# Nanobody edits against nitrogen regulatory protein P-II

The target is nitrogen regulatory protein P-II from Sebaldella: MKEVKILFASYLLDTVVSEIKESGVERYLILSKITGQWRKDLKHFDNHVWPGTDSMLLLIVEDEQAQEIVDVVRKIKDDLSDRIALAVIVTPIDAVVF

The starting nanobody, numbered sequentially along its chain, is: QVQLVESGGGLVQAGGSLRLSCAASRRLSLFQYVAWFRQAPGKEREFVAKIATKSGTTTYGDSVKGRFTISRDNAEYLVYLQMDSLKPEDTAVYYCAALPVPLDTTDPSDFDYWGQGTQVTVSS

Modelled complex:
């Protein structure tokens, strides 16, 4: 099993949720109102200078589904400009209890 | 790559109507705005209309206000431009464009994705 973290600008939340649901993902957690810096010219601090926030989806999925999610995110990244904050991180899980 | 494909252009008599469609290769919610621009021969690109893909809020250029209507079908990945009361001055190539960030603008240089355009010709 894999842990998948999808990080993105908060205005993309509904879109990213819809994309992963189409991949058959049923279990996800949303971390909201994240602030920080992706790079010097891409920052979200929820203020007048750097408006906006980021969000993260936390997924626990099988290996095959994790690859499908990476492929979806890669396609979005390749299709869209680098002006968009979007990333995916995949980590193996040693143990999980539901 | 994101692809935008316009259709519905053609020849129409003055006072007539035409509906343009813009088909996107990705769901519209990947873009914050979708817009129509037009370019007549020898002129710069002119803003026609835009729609905020989430809220559905619309903005129109002064020359088309009251005659043109932009709308969307999120399920079909389509944006429409209904053009009524057409005038010879509306003759142009019409372009669909998309903006992926929440920048409220009508400047064509701010838009990242462009279709190839569809010709609209309004005869007098």
């Amino acid at each position: 099993m894999k842990e998948v973290k999808i990080l993105f600008a908060s205005y993309l939340l509904d879109t990213v949720v819809s994309e992963i649901k189409e991949s058959g993902v049923e279990r996800y957690l949303i971390l909201s109102k994240i602030t920080g810096q992706w790079r010097k010219d891409l920052k979200h601090f929820d203020n007048h200078v750097w408006p906006g926030t980021d969000s993260m989806l936390l997924l626990i999925v099988e290996d095959e589904q994790a690859q499908e999610i990476v492929d979806v995110v890669r396609k979005i990244k390749d299709d869209l400009s680098d002006r968009i904050a979007l990333a995916v991180i995949v980590t193996p899980i040693d143990a999980v209890v539901f | 790559q994101v692809q935008l494909v316009e259709s519905g252009g053609g020849l129409v008599q003055a006072g007539g109507s035409l509906r343009l469609s813009c088909a996107a290769s990705r769901r519209l919610s990947l873009f914050q705005y979708v817009a129509w621009f037009r370019q007549a021969p020898g002129k710069e690109r002119e803003f026609v209309a835009k729609i905020a893909t989430k809220s559905g809020t619309t903005t129109y250029g002064d020359s088309v206000k009251g005659r043109f209507t932009i709308s969307r079908d999120n399920a079909e990945y389509l944006v429409y431009l209904q053009m009524d009361s057409l005038k010879p001055e509306d003759t142009a190539v019409y372009y669909c464009a998309a903006l992926p960030v929440p920048l409220d603008t009508t400047d064509p240089s701010d838009f990242d994705y462009w279709g190839q355009g569809t010709q609209v010709t309004v005869s007098s």

All structures and outcomes here are computed predictions, not measurements.

## Step 1: aspartate 112 to threonine

In the binder's CDR3 loop, Asp112 forms a salt bridge with target Arg83 and a hydrogen bond with target Ser81. Predicted binding is greatly reduced, and the edit is dropped. No reliable binding pose emerges, probably because neutral, branched threonine cannot replace the charge pairing.

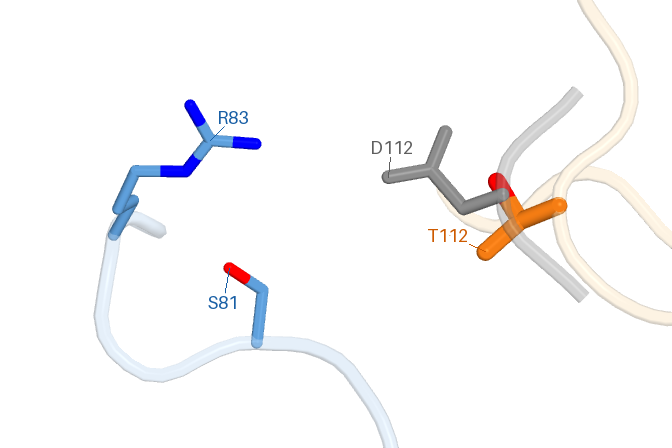
Binder aspartate 112 (gray) to threonine (orange), with target Ser81 and Arg83 (blue). Only one of the repeated predictions is pictured each time, with dashes for its possible hydrogen bonds; the text counts only contacts that most of the models share.

## Step 2: valine 101 to threonine, proline 102 to serine, aspartate 110 to glycine, aspartate 112 to serine

In CDR3, Pro102 rests on target Tyr11, while Val101 and both aspartates contact target Arg83. The variant is a far poorer predicted binder and is discarded. Its placement is uncertain. Losing Asp112 might be enough, given step 1.

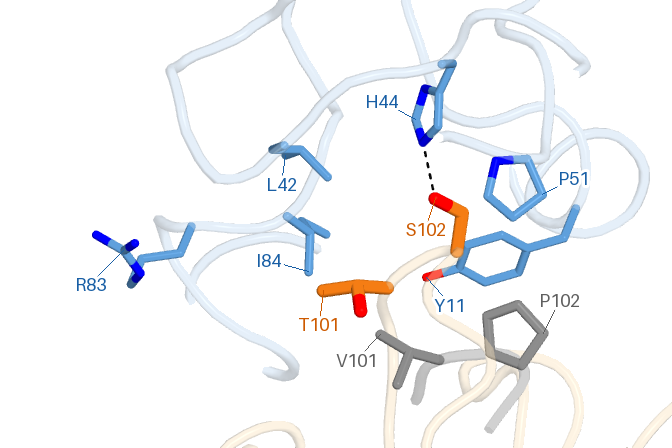
Valine 101 to threonine and proline 102 to serine, near target Tyr11, Arg83 and Ile84.

## Step 3: arginine 27 to histidine, serine 29 to arginine, phenylalanine 111 to tyrosine, tyrosine 113 to phenylalanine

In CDR1, Arg27 pairs with target Glu19 and Glu22, and Ser29 hydrogen-bonds to target Thr15. In CDR3, Phe111 makes no lasting contact, while Tyr113 meets target Leu80 and bonds to the backbone of Ser81. Predicted binding is improved, making this the best design so far.

Arg29 takes over both salt bridges and lies along the target helix at Thr15, Ser18 and Glu19. Phe113 loses the hydrogen bond but stays on target Leu80, joined by binder Phe31 and Pro100. His27 and Tyr111 have no steady target partners. Closer packing may explain the gain, but no single edit can be credited.

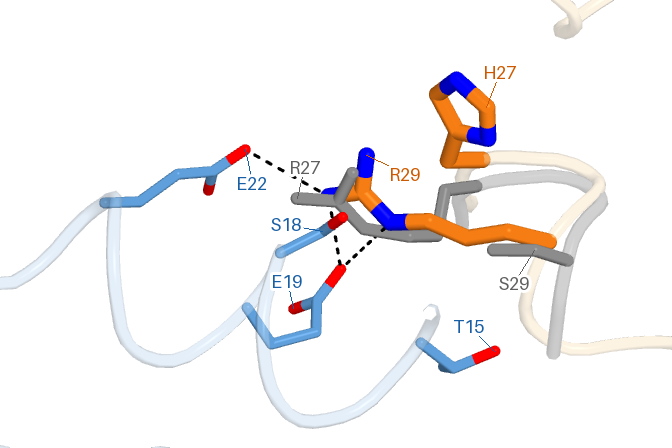
Serine 29 to arginine and arginine 27 to histidine, with target Thr15, Ser18, Glu19 and Glu22.

## Step 4: phenylalanine 31 to isoleucine, lysine 54 to serine, leucine 99 to glycine, valine 101 to isoleucine

Binder Phe31 touches target Leu80, and Lys54 in CDR2 hydrogen-bonds to target Thr15. Val101 leans on target Arg83, which Leu99 only grazes. This variant is expected to be a much weaker binder and is set aside. No dependable complex is modelled; glycine may loosen CDR3.

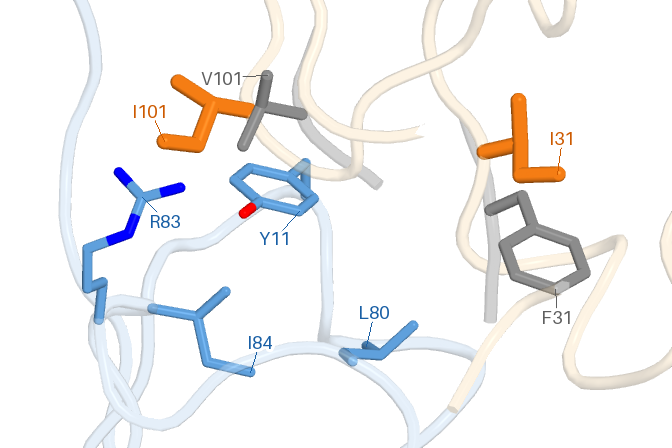
Valine 101 to isoleucine and phenylalanine 31 to isoleucine, near target Tyr11, Leu80 and Arg83.

## Step 5: glutamine 32 to isoleucine, lysine 54 to threonine, leucine 99 to tyrosine, proline 102 to glutamate

Binder Gln32 and Pro102 sit against target Tyr11, Lys54 bonds to target Thr15, and Leu99 brushes target Arg83. Predicted binding is sharply reduced, so none of the edits is kept. The new contacts are unclear, but charged glutamate may suit an aromatic face less well than proline's ring does.

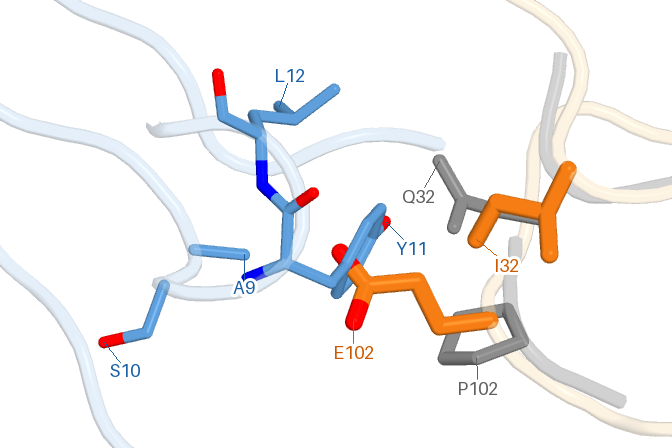
Proline 102 to glutamate and glutamine 32 to isoleucine, overlaid on the earlier pose near target Tyr11 and Leu12.

## Step 6: aspartate 110 to arginine

Binder Asp110 now has only marginal contact with target Arg83. Predicted binding is essentially unchanged, and aspartate stays. Arginine is equally peripheral, which probably explains why reversing the charge is tolerated.

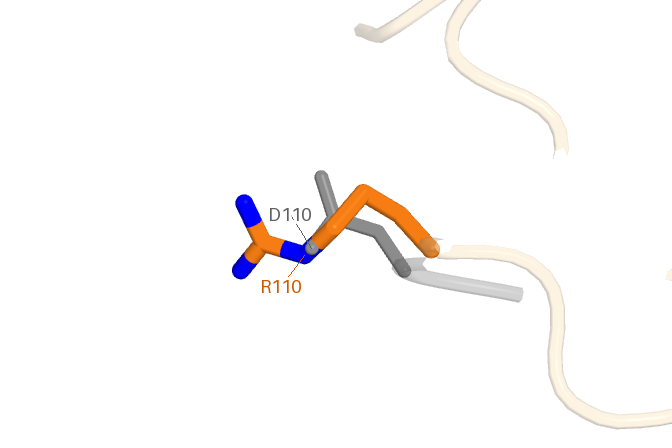
Aspartate 110 to arginine, with no target residue near enough to draw.

## Step 7: arginine 29 to tyrosine, glutamine 32 to leucine, lysine 54 to glutamine, proline 102 to isoleucine

Binder Arg29 pairs with target Glu19 and Glu22, Lys54 bonds to target Thr15, and Gln32 and Pro102 meet target Tyr11. The result is a much poorer predicted binder and is dropped. It cannot be placed confidently, perhaps because both the acidic helix and Tyr11 lose suitable partners.

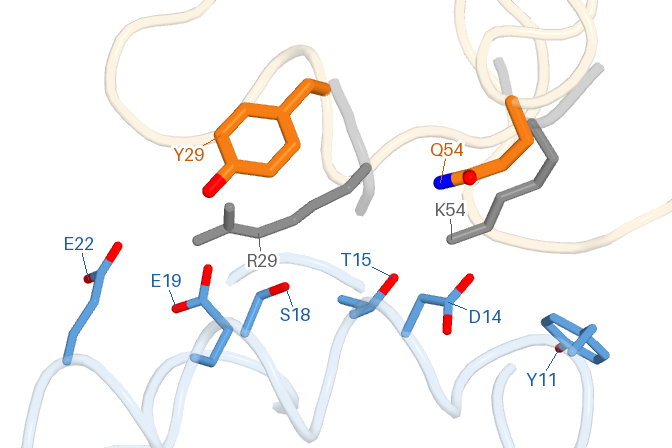
Arginine 29 to tyrosine and lysine 54 to glutamine, overlaid on the earlier pose near target Thr15, Glu19 and Glu22.

## Step 8: arginine 29 to serine, leucine 30 to alanine, proline 108 to glutamate, phenylalanine 113 to tyrosine

Binder Arg29 and Leu30 cover target Thr15 and Glu19, Leu30 and Phe113 touch target Leu80, and Pro108 in CDR3 has no steady contact. Predicted binding is greatly reduced, and the edits are discarded.

Ser29 and Ala30 scarcely reach the target, Glu108 stays clear, and Tyr113 regains its bond to target Ser81. Binder Phe31 and Pro100 leave target Leu80. The combined loss of packing is a likely cause.

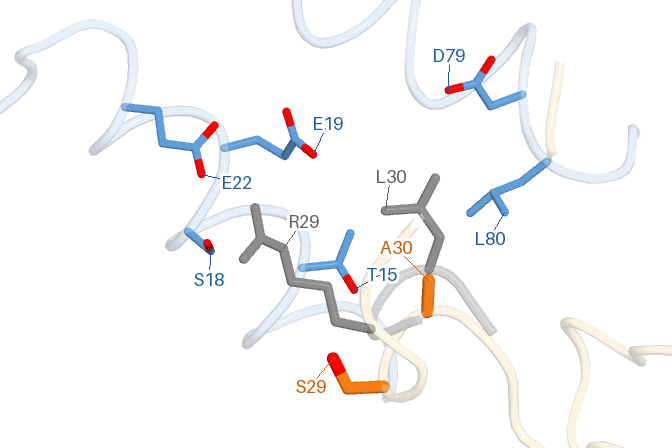
Arginine 29 to serine and leucine 30 to alanine, with target Thr15, Glu19, Glu22 and Leu80.

## Step 9: arginine 26 to tyrosine, phenylalanine 31 to isoleucine, leucine 99 to isoleucine, aspartate 112 to asparagine

Arg26 in CDR1 forms salt bridges with target Glu19 and Asp79, and Phe31 touches target Leu80. Asp112 pairs with target Arg83, which Leu99 skims. A far weaker binder is expected, so nothing carries forward. The pose is unresolved, plausibly because both charged anchors become neutral.

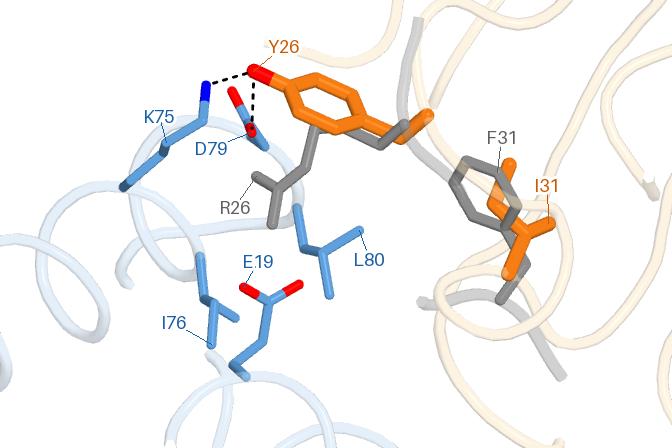
Arginine 26 to tyrosine and phenylalanine 31 to isoleucine, with target Glu19, Asp79 and Leu80.

## Step 10: arginine 26 to tyrosine, leucine 99 to isoleucine, proline 102 to leucine, phenylalanine 113 to valine

Binder Arg26 bridges target Glu19 and Asp79, Leu99 grazes target Arg83, and Pro102 and Phe113 rest on target Tyr11 and Leu80, respectively. Predicted binding is heavily reduced, and the variant is dropped. With no trustworthy pose, the loss cannot be traced to one site.

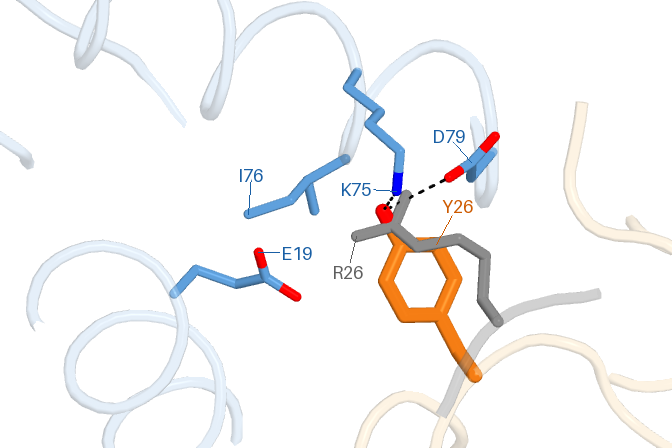
Arginine 26 to tyrosine, with target Glu19, Lys75, Ile76 and Asp79.

## Step 11: arginine 29 to serine, proline 100 to valine, valine 101 to glycine, phenylalanine 113 to tyrosine

Binder Arg29 lines the target's acidic helix, Pro100 and Phe113 contact target Leu80, and Val101 meets target Arg83. This is a far poorer predicted binder and is not kept. Its contacts are uncertain, though a shorter side chain at 29 and a floppier CDR3 could both contribute.

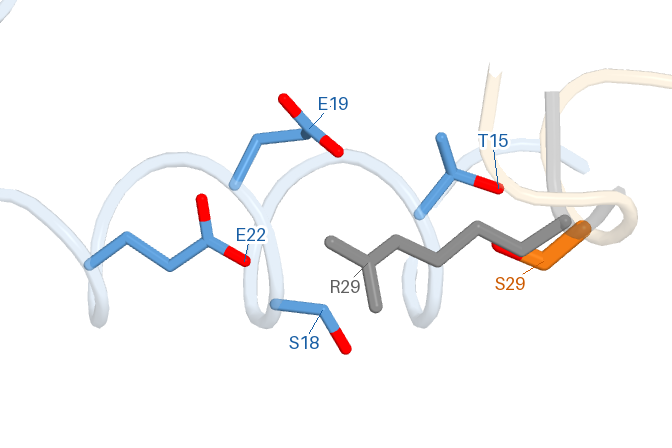
Arginine 29 to serine, overlaid on the earlier pose near target Thr15, Ser18, Glu19 and Glu22.

## Step 12: leucine 30 to serine

Binder Leu30 nestles among target Thr15, Glu19 and Leu80. Predicted binding is about unchanged, and leucine stays. Serine keeps only the Leu80 contact, and binder Arg29 loses its salt bridges. New contacts may compensate: binder Val2, Arg29 and Asp112 reach target Asp79, Asp14 and Ser81, respectively.

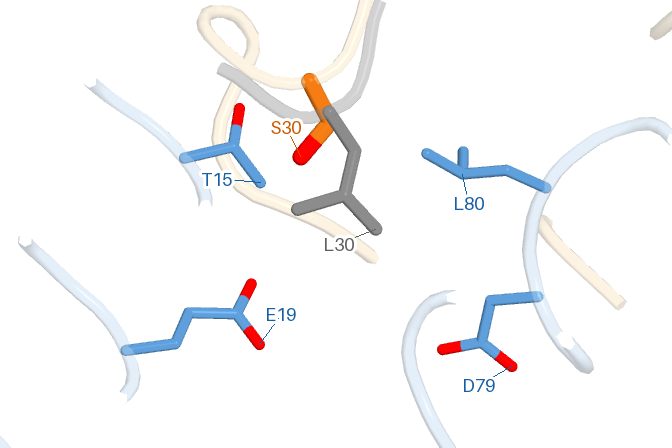
Leucine 30 to serine, with target Thr15, Glu19, Asp79 and Leu80.

## Step 13: phenylalanine 31 to leucine

Phe31 in CDR1 lies against target Leu80. The variant is expected to be a stronger binder and becomes the best design so far.

Leucine hardly reaches Leu80, so its own contacts do not explain the gain. The smaller side chain may let the binder settle differently: framework Gln1 gains a backbone hydrogen bond with target Asp78, Val2 rests on target Asp79, and Asp112 bonds to target Ser81 again.

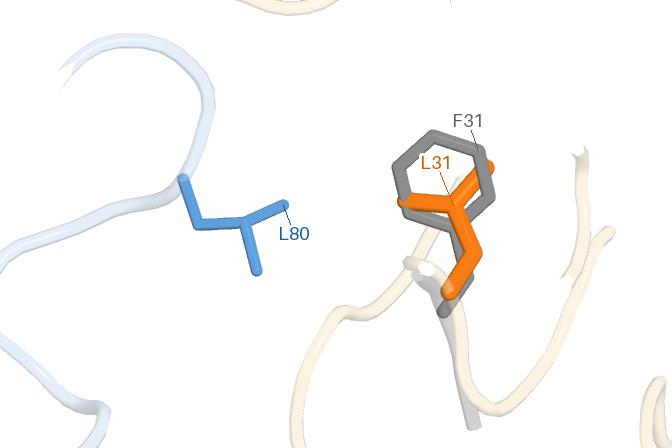
Phenylalanine 31 to leucine, with target Leu80.

## Step 14: proline 102 to leucine

Binder Pro102 sits against target Tyr11. Predicted binding is greatly reduced, so proline stays. No reliable complex emerges. Since leucine is also nonpolar, proline's ring shape or its restraint of the loop probably matters.

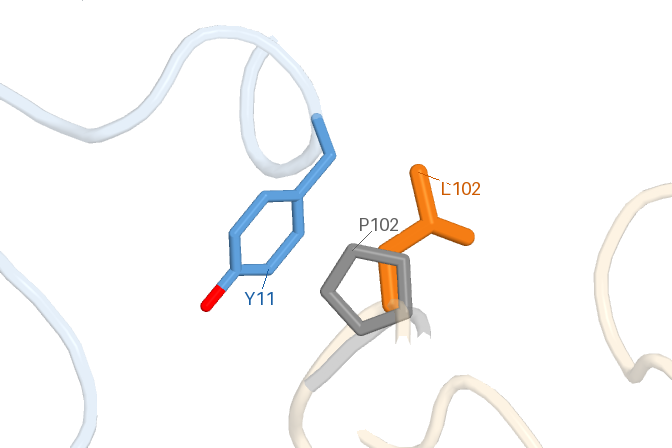
Proline 102 to leucine, overlaid on the earlier pose near target Tyr11.

## Step 15: arginine 26 to aspartate, leucine 31 to tyrosine, leucine 99 to tyrosine, phenylalanine 113 to tyrosine

Binder Arg26 pairs with target Glu19 and Asp79, Phe113 touches target Leu80, and both leucines make only glancing contact. The outcome is a much poorer predicted binder, which is discarded. Its pose is uncertain, but aspartate might be repelled by the acids that arginine attracts.

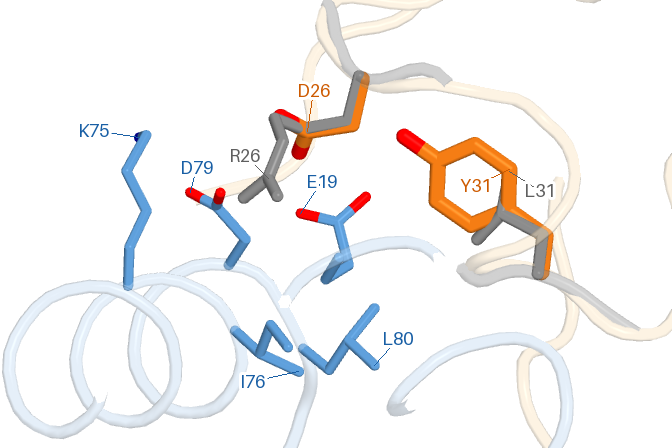
Arginine 26 to aspartate and leucine 31 to tyrosine, overlaid on the earlier pose near target Glu19, Asp79 and Leu80.

## Step 16: arginine 26 to serine, leucine 30 to phenylalanine, leucine 99 to arginine, aspartate 112 to tyrosine

Binder Arg26 and Asp112 hold their salt bridges, Leu30 contacts target Thr15, Glu19 and Leu80, and Leu99 brushes target Arg83. Predicted binding is sharply reduced, and the edits are dropped. No convincing pose is found; lost charge pairs and a new positive charge near Arg83 are plausible causes.

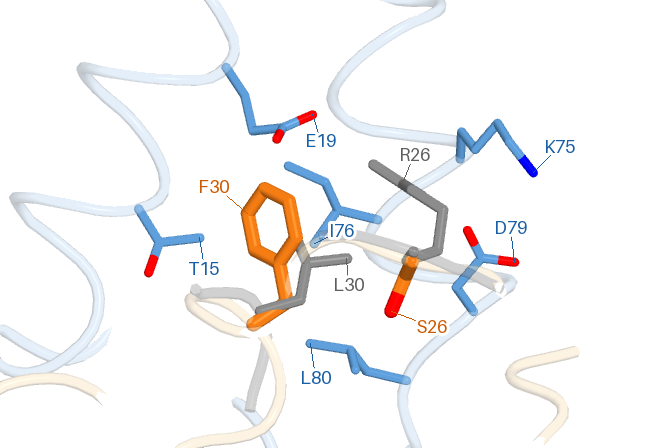
Leucine 30 to phenylalanine and arginine 26 to serine, with target Thr15, Glu19, Asp79 and Leu80.

## The final design and what the predictions favor

The best design overall comes from step 13 and also carries the edits of step 3: QVQLVESGGGLVQAGGSLRLSCAASRHLRLLQYVAWFRQAPGKEREFVAKIATKSGTTTYGDSVKGRFTISRDNAEYLVYLQMDSLKPEDTAVYYCAALPVPLDTTDPSDYDFWGQGTQVTVSS

It is a far better predicted binder than the start, with moderate confidence in the modelled interface.

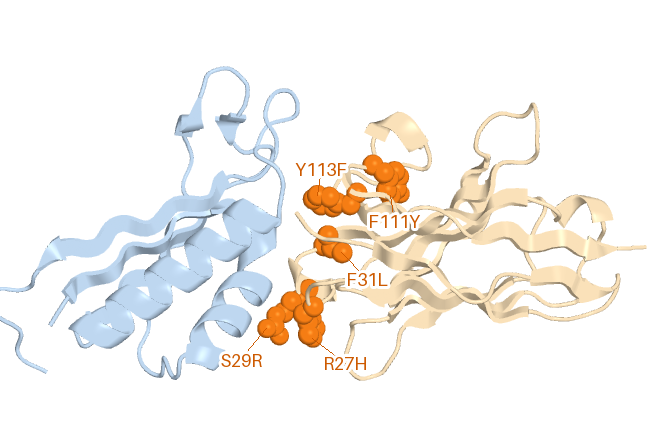
The final complex, with the target pale blue, the binder pale orange and side chains that differ from the start as orange spheres.

The predictions favor charge pairs around a nonpolar center. On the binder, that means arginine at 26 facing target Glu19 and Asp79, arginine at 29 along the helix bearing Glu19 and Glu22, and aspartate at 112 for target Arg83 and Ser81. The case for the arginines is less direct, since they change only in combinations and Arg29's salt bridges can lapse without a net cost.

Binder Leu30, Pro100 and Phe113 supply nonpolar cover for target Leu80, Val101 rests on target Arg83, and Gln32 and Pro102 meet target Tyr11. Leucine is favored over phenylalanine at binder position 31, while serine at 30 and arginine at 110 are tolerated. The predictions argue most clearly against replacing Asp112 or Pro102, and also against stripping several of these contacts at once.